User: The target is a DUF5678 domain-containing protein from a candidate division TA06 bacterium.

Target sequence: MAKPTTTKIPGALLDELTAASIDDPKWLAENYSALVRRYPDQFVAVFNKKVVGSHRDISELMRLVDRRLPRVSKLVSTEYLTSKKATVIL

Starting minibinder: SLYDILLANKAIIKIGDKWFDVNLIEPPKSEGSNLYKFRVKIFEKKQKVAHPEFIIEAVDADEAAKIALEKYRALQ

Modelled complex:
């Protein structure tokens, strides 16, 4: 009997990470105005449609995220929340 | 692995003093292409205004971040 192929991530966790990767950027865009009101002039990190950290300094935010979500910290969706000057998309 | 695939499609990458939030938005359009379409946000350590954002075609998130950085520097 062949052994099951080993993966690093169980199926249920992989499904959750996949959904977050697709849904969290959409959730951020849909909720941007509300988030700016709560976290003005701050970076936020989002995972599973929840703010998991905020900070004015991106390096400090990522340190916080690494502590709170050590296994998936690089998969969070991040944004800078401001009502100032529009983002240029090229 | 599937985890490696996820990291290729969505990544937070640091290059020098800048941070890059890279999100895959489209896979290659043709069977022979290995170019994916990414959305790249470029963060300064401390922002004062809205960050720039680029649509980049690249083979992976690391290349997308590097290309976005080059485009950003050209606008300076």

Expert: All structures and binding outcomes here are computed, not measured.

User: The first design changes binder Lys41 to Leu and Ala50 to Val. Lys41, on strand 3, hydrogen-bonds to target Thr78's backbone and forms a salt bridge with Glu79; loop residue Ala50 meets target Thr87. Is binding preserved, improved or reduced?

Expert: Sharply reduced in the prediction, with no reliable placement on the target. Leucine cannot make lysine's polar bonds, a plausible cause, though Val50 may contribute. The starting design stays.

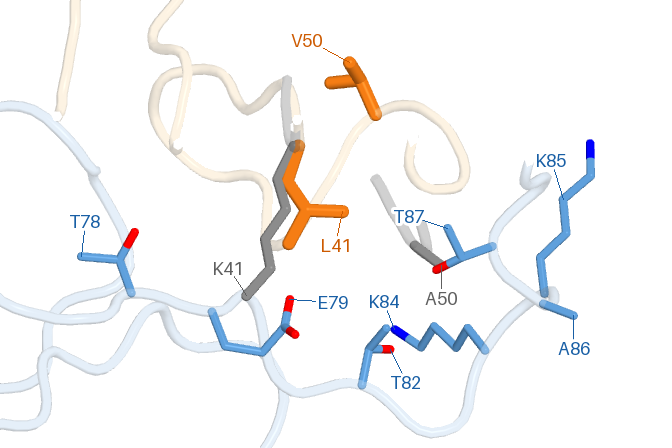
Lys41 to Leu and Ala50 to Val, overlaid on the earlier pose near target Thr78, Glu79 and Thr87, with old side chains gray, new ones orange and target residues blue. The close-ups each come from a single predicted structure, whose polar contacts are dashed; the discussion ignores those that don't recur across predictions.

User: Assume binder Asn9 to Leu, in helix 1, and Ile25 to Leu, in a loop. Neither original residue consistently touches the target. Is binding predicted to drop?

Expert: No, it's predicted to rise, making this the best design so far. Leu9 meets target Ile9, while Leu25 grazes Thr18 and Ile22. Binder Ile5 and Leu24 also gain contacts. Added hydrophobic burial may help, but neither substitution is tested alone.

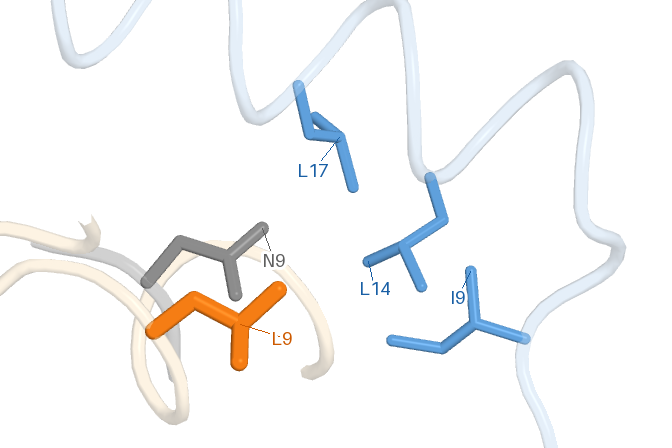
Asn9 to Leu, with the old binder overlaid on the new pose, near target Ile9, Leu14 and Leu17.

User: Binder Phe43, on strand 3, rests against the target's Phe43, Ile58, Thr78 and Glu79. Does Phe43 to Tyr outperform the best design so far?

Expert: No, they are predicted to perform alike, so Phe stays. Tyrosine keeps most of the packing and adds hydrogen bonds to target Thr78 and Glu79, which may only repay the cost of taking its hydroxyl out of water.

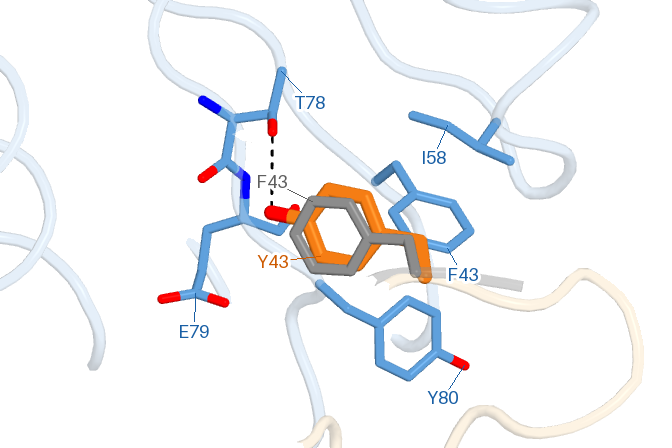
Binder Phe43 to Tyr amid target Phe43, Ile58, Thr78 and Glu79.

User: Binder loop residue Val49 brushes target Thr82 and Lys85. If Val49 to Glu were the only difference, would binding remain the same?

Expert: Yes, about the same in the model, and Val stays. Glutamate only skims target Tyr80 and forms no salt bridge with Lys85.

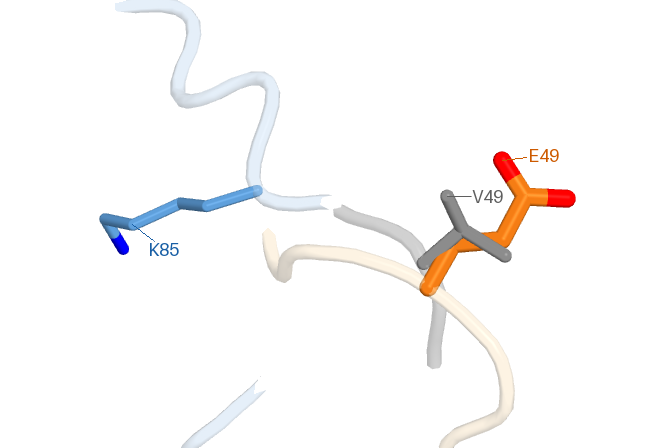
Val49 to Glu near target Lys85.

User: Rank Val49 to Trp, at that same lightly touching position, against the best design so far. Which binds more strongly?

Expert: Neither; the predictions look equivalent, so Val remains. Tryptophan leans on target Lys84, but such different side chains faring alike suggests this position contributes little.

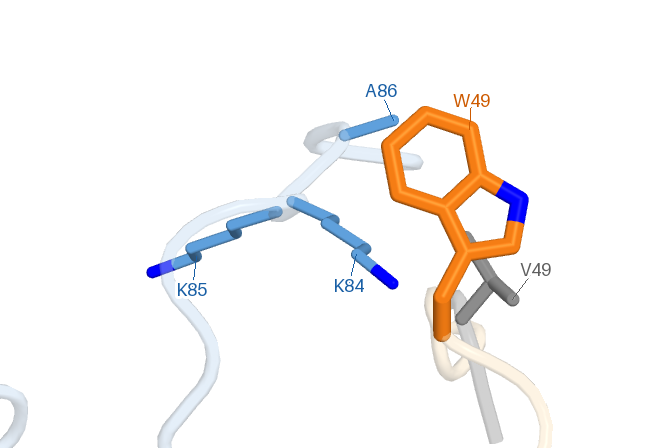
Val49 to Trp near target Lys84, Lys85 and Ala86.

User: In the binder's loops, Lys10 touches target Leu75 and hydrogen-bonds to Ser77, while Pro52 touches target Leu90. Do Lys10 to Trp and Pro52 to Phe preserve, improve or reduce binding?

Expert: Predicted binding is preserved, and neither is kept. Trp10 covers target Ala20, Ser21 and Leu75, bonding to Leu75's backbone instead of Ser77. Phe52 meets target Val88. Gains and losses may cancel.

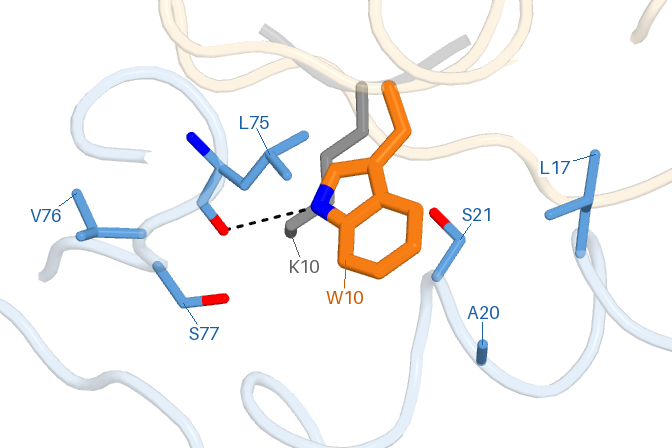
Lys10 to Trp beside target Ala20, Ser21, Leu75 and Ser77.

User: Assume Lys10 to Arg alone, replacing that same lysine beside target Leu75 and Ser77. Is binding predicted to drop?

Expert: No, it's predicted to rise, and Arg10 is carried forward. It keeps the hydrogen bond to target Ser77 and adds one to Val76's backbone. Its broad guanidinium group probably bridges these partners better than lysine's amine.

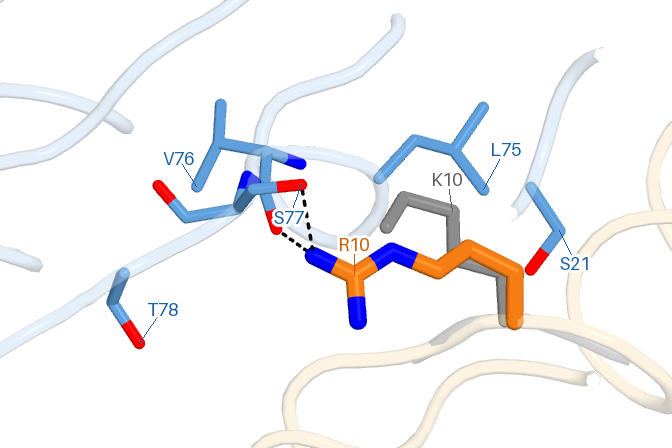
Lys10 to Arg beside target Leu75, Val76 and Ser77.

User: On binder strand 1, Ile12 touches target Met62 and pairs backbones with Lys74; Lys14 has no lasting contact. Does Ile12 to Gln with Lys14 to Glu outperform the best design so far?

Expert: Yes, in the prediction, and both are kept. Gln12 retains those contacts and adds hydrogen bonds to target Thr78 and Val76's backbone. Binder Arg10 gives up its own Val76 bond and settles against target Ser21 and Asp24. Glutamine's amide is the likelier cause, since Glu14 makes no lasting contact, but the effects aren't separated.

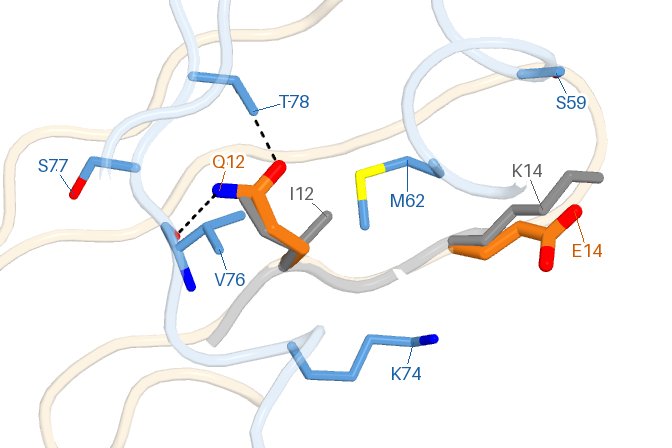
Ile12 to Gln and Lys14 to Glu, with target Met62, Lys74, Val76 and Thr78.

User: If Gln12 to Phe were the only difference, replacing the amide bonded to target Val76 and Thr78, would binding remain the same?

Expert: No, predicted binding falls steeply, so Gln stays. The ring reaches target Ile58 and backbone pairing survives, but the amide's hydrogen bonds vanish, as does binder Arg10's salt bridge with target Asp24. Extra hydrophobic bulk seems a poor replacement here.

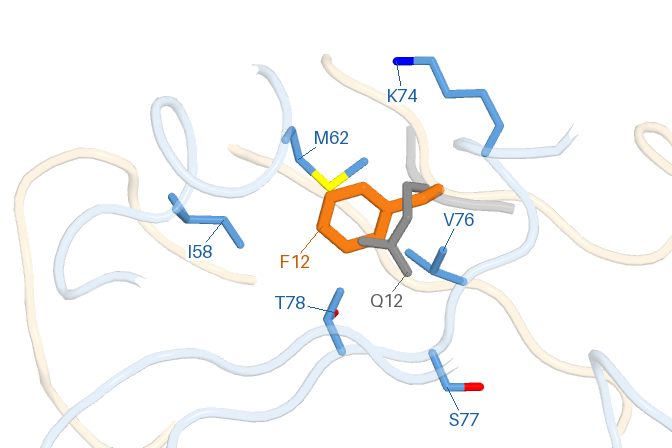
Gln12 to Phe amid target Ile58, Met62, Val76 and Thr78.

User: Binder Ser1 has no stable contact, and Leu9's backbone now hydrogen-bonds to target Ser21. Rank Ser1 to Leu with Leu9 to His against the best design so far.

Expert: The best design so far is predicted to bind far more strongly, and stays. The variant has no dependable pose. Polar histidine may suit the nearby target leucines poorly, but Leu1 could also be responsible.

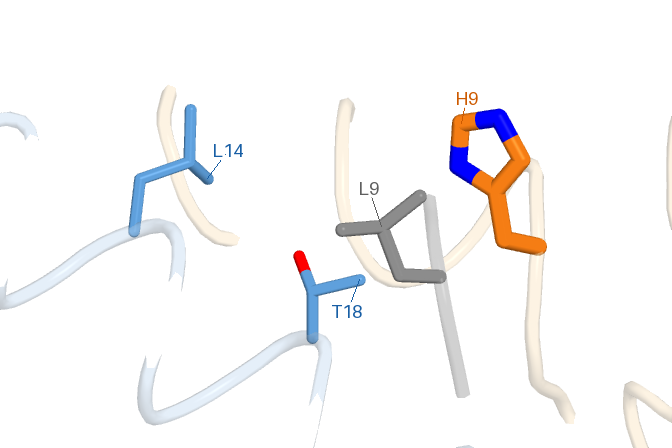
Leu9 to His near target Leu14 and Thr18.

User: Binder Arg10 bonds to target Asp24, Leu75 and Ser77, and Gln12 to Val76 and Thr78. Is binding preserved, improved or reduced following Arg10 to Lys and Gln12 to Leu?

Expert: Reduced, the model says, so neither is kept. Lys10 bonds to target Val76 and Ser77 but lacks the Asp24 salt bridge. Leu12 touches the same residues as glutamine without its side-chain hydrogen bonds. Either loss could matter.

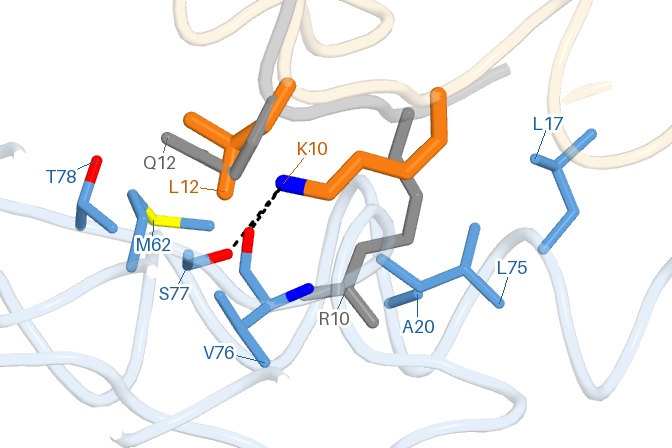
Arg10 to Lys and Gln12 to Leu near target Met62, Leu75, Val76, Ser77 and Thr78.

User: Assume Arg10 to Tyr, replacing that same arginine, and Pro28 to Leu, where the binder's loop touches target Thr18. Is binding predicted to drop?

Expert: Yes, it's predicted to drop, and both are discarded. The binder shifts, Tyr10 lies against target Ser21 and Ile22 without arginine's polar bonds, and Leu28 loses contact. Those missing bonds may explain it, though replacing proline could also loosen the loop.

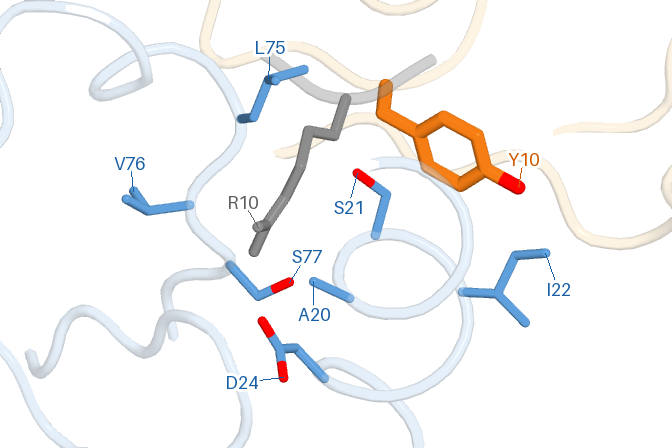
Arg10 to Tyr near target Ser21, Ile22, Asp24 and Ser77.

User: Binder Asn23, on strand 2, touches target Pro25 and hydrogen-bonds to Ser77; loop residue Pro27 touches target Ile22. Does Asn23 to Arg with Pro27 to His outperform the best design so far?

Expert: No, it's predicted to underperform badly and is dropped. Arg23 keeps those contacts and adds a bond to target Val76's backbone, while His27 meets Leu14 and Asp15. Binder Leu6, Leu9 and Arg10 each lose a contact, but the contacts don't clearly explain so large a fall.

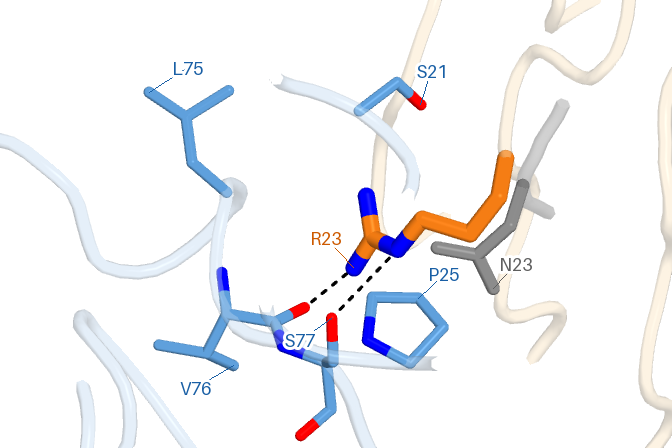
Asn23 to Arg near target Pro25, Val76 and Ser77.

User: Binder Gln12 bonds to target Val76 and Thr78, while Glu53, on strand 4, touches target Ile89 and sits near like-charged Glu79. With Gln12 to Trp and Glu53 to Lys as the only differences, would binding remain the same?

Expert: No, predicted binding decreases sharply, and neither is kept. Lys53 gains a salt bridge with target Glu79, but Trp12 loses the amide's bonds, and binder Arg10 lets go of target Asp24. The resemblance to Phe12 points toward tryptophan, without clearing Lys53.

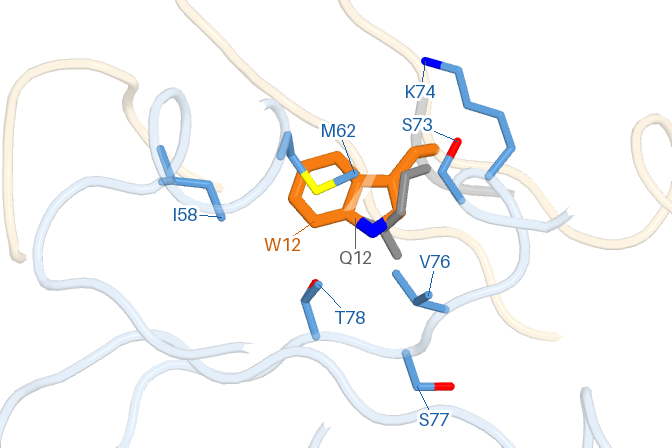
Gln12 to Trp amid target Ile58, Met62, Val76 and Thr78.

User: Binder loop residue Asn34 makes no regular contact. Rank Asn34 to Lys against the best design so far.

Expert: They look equivalent in the prediction, so Asn stays. Lysine reaches target Thr7, probably too peripheral a contact to matter.

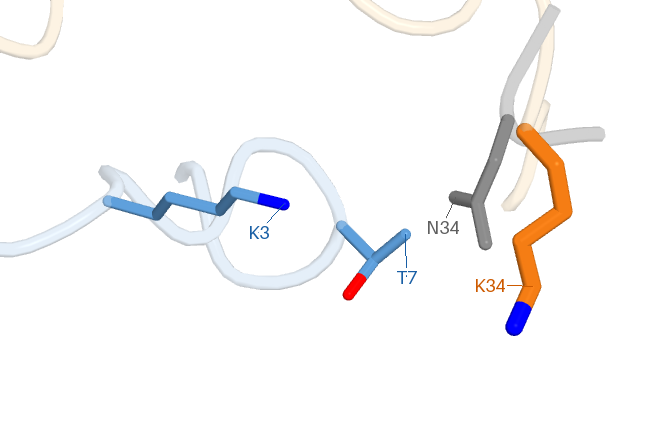
Asn34 to Lys near target Lys3 and Thr7.

User: Binder Leu2, in helix 1, grazes target Leu17. Does Leu2 to Met preserve, improve or reduce binding?

Expert: Predicted binding is preserved, and Leu stays. Methionine rests more fully on target Leu17, but binder Ile5 loses target Ile9, perhaps an even trade.

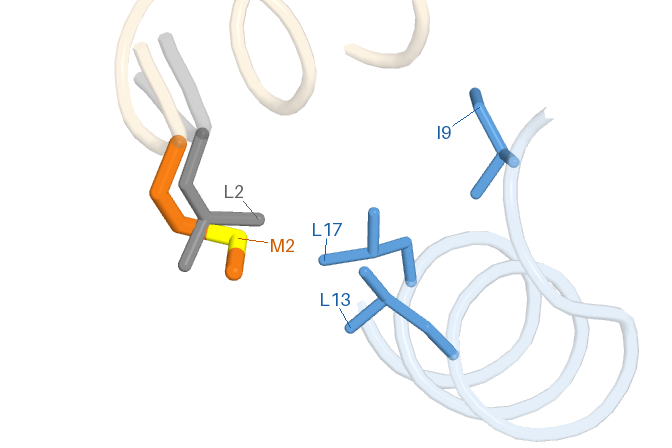
Leu2 to Met near target Ile9, Leu13 and Leu17.

User: Which design is best overall, and what does this target want?

Expert: The best carries Asn9 to Leu, Lys10 to Arg, Ile12 to Gln, Lys14 to Glu and Ile25 to Leu. It is predicted to bind far better than the start, with a confidently modelled interface.

Final sequence: SLYDILLALRAQIEIGDKWFDVNLLEPPKSEGSNLYKFRVKIFEKKQKVAHPEFIIEAVDADEAAKIALEKYRALQ

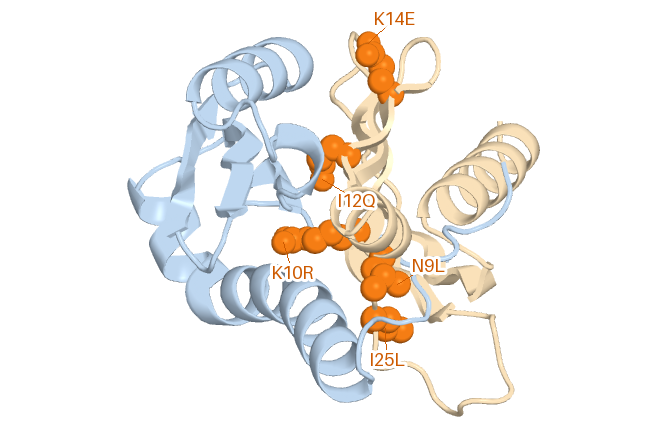
The final complex, with the target pale blue, the binder pale orange and side chains that differ from the start as orange spheres.

The predictions favor hydrogen bonding along target Lys74 to Glu79. On the binder, that means arginine at 10, reaching target Ser77 and Asp24; glutamine at 12, bonding to target Val76 and Thr78; and probably lysine at 41, pairing with target Glu79. Around these, they favor nonpolar packing: binder helix 1 against target Ile9, Leu17 and Leu75, binder Trp19 against target Ile58 and Met62, and Phe or Tyr at binder 43 against target Phe43.

The substitutions tried at binder 2, 34 and 49 make little predicted difference. The predictions argue against large aromatics at 12 and, less certainly because the substitutions came in pairs, against losing binder Leu9, Asn23, Pro27 or Pro28.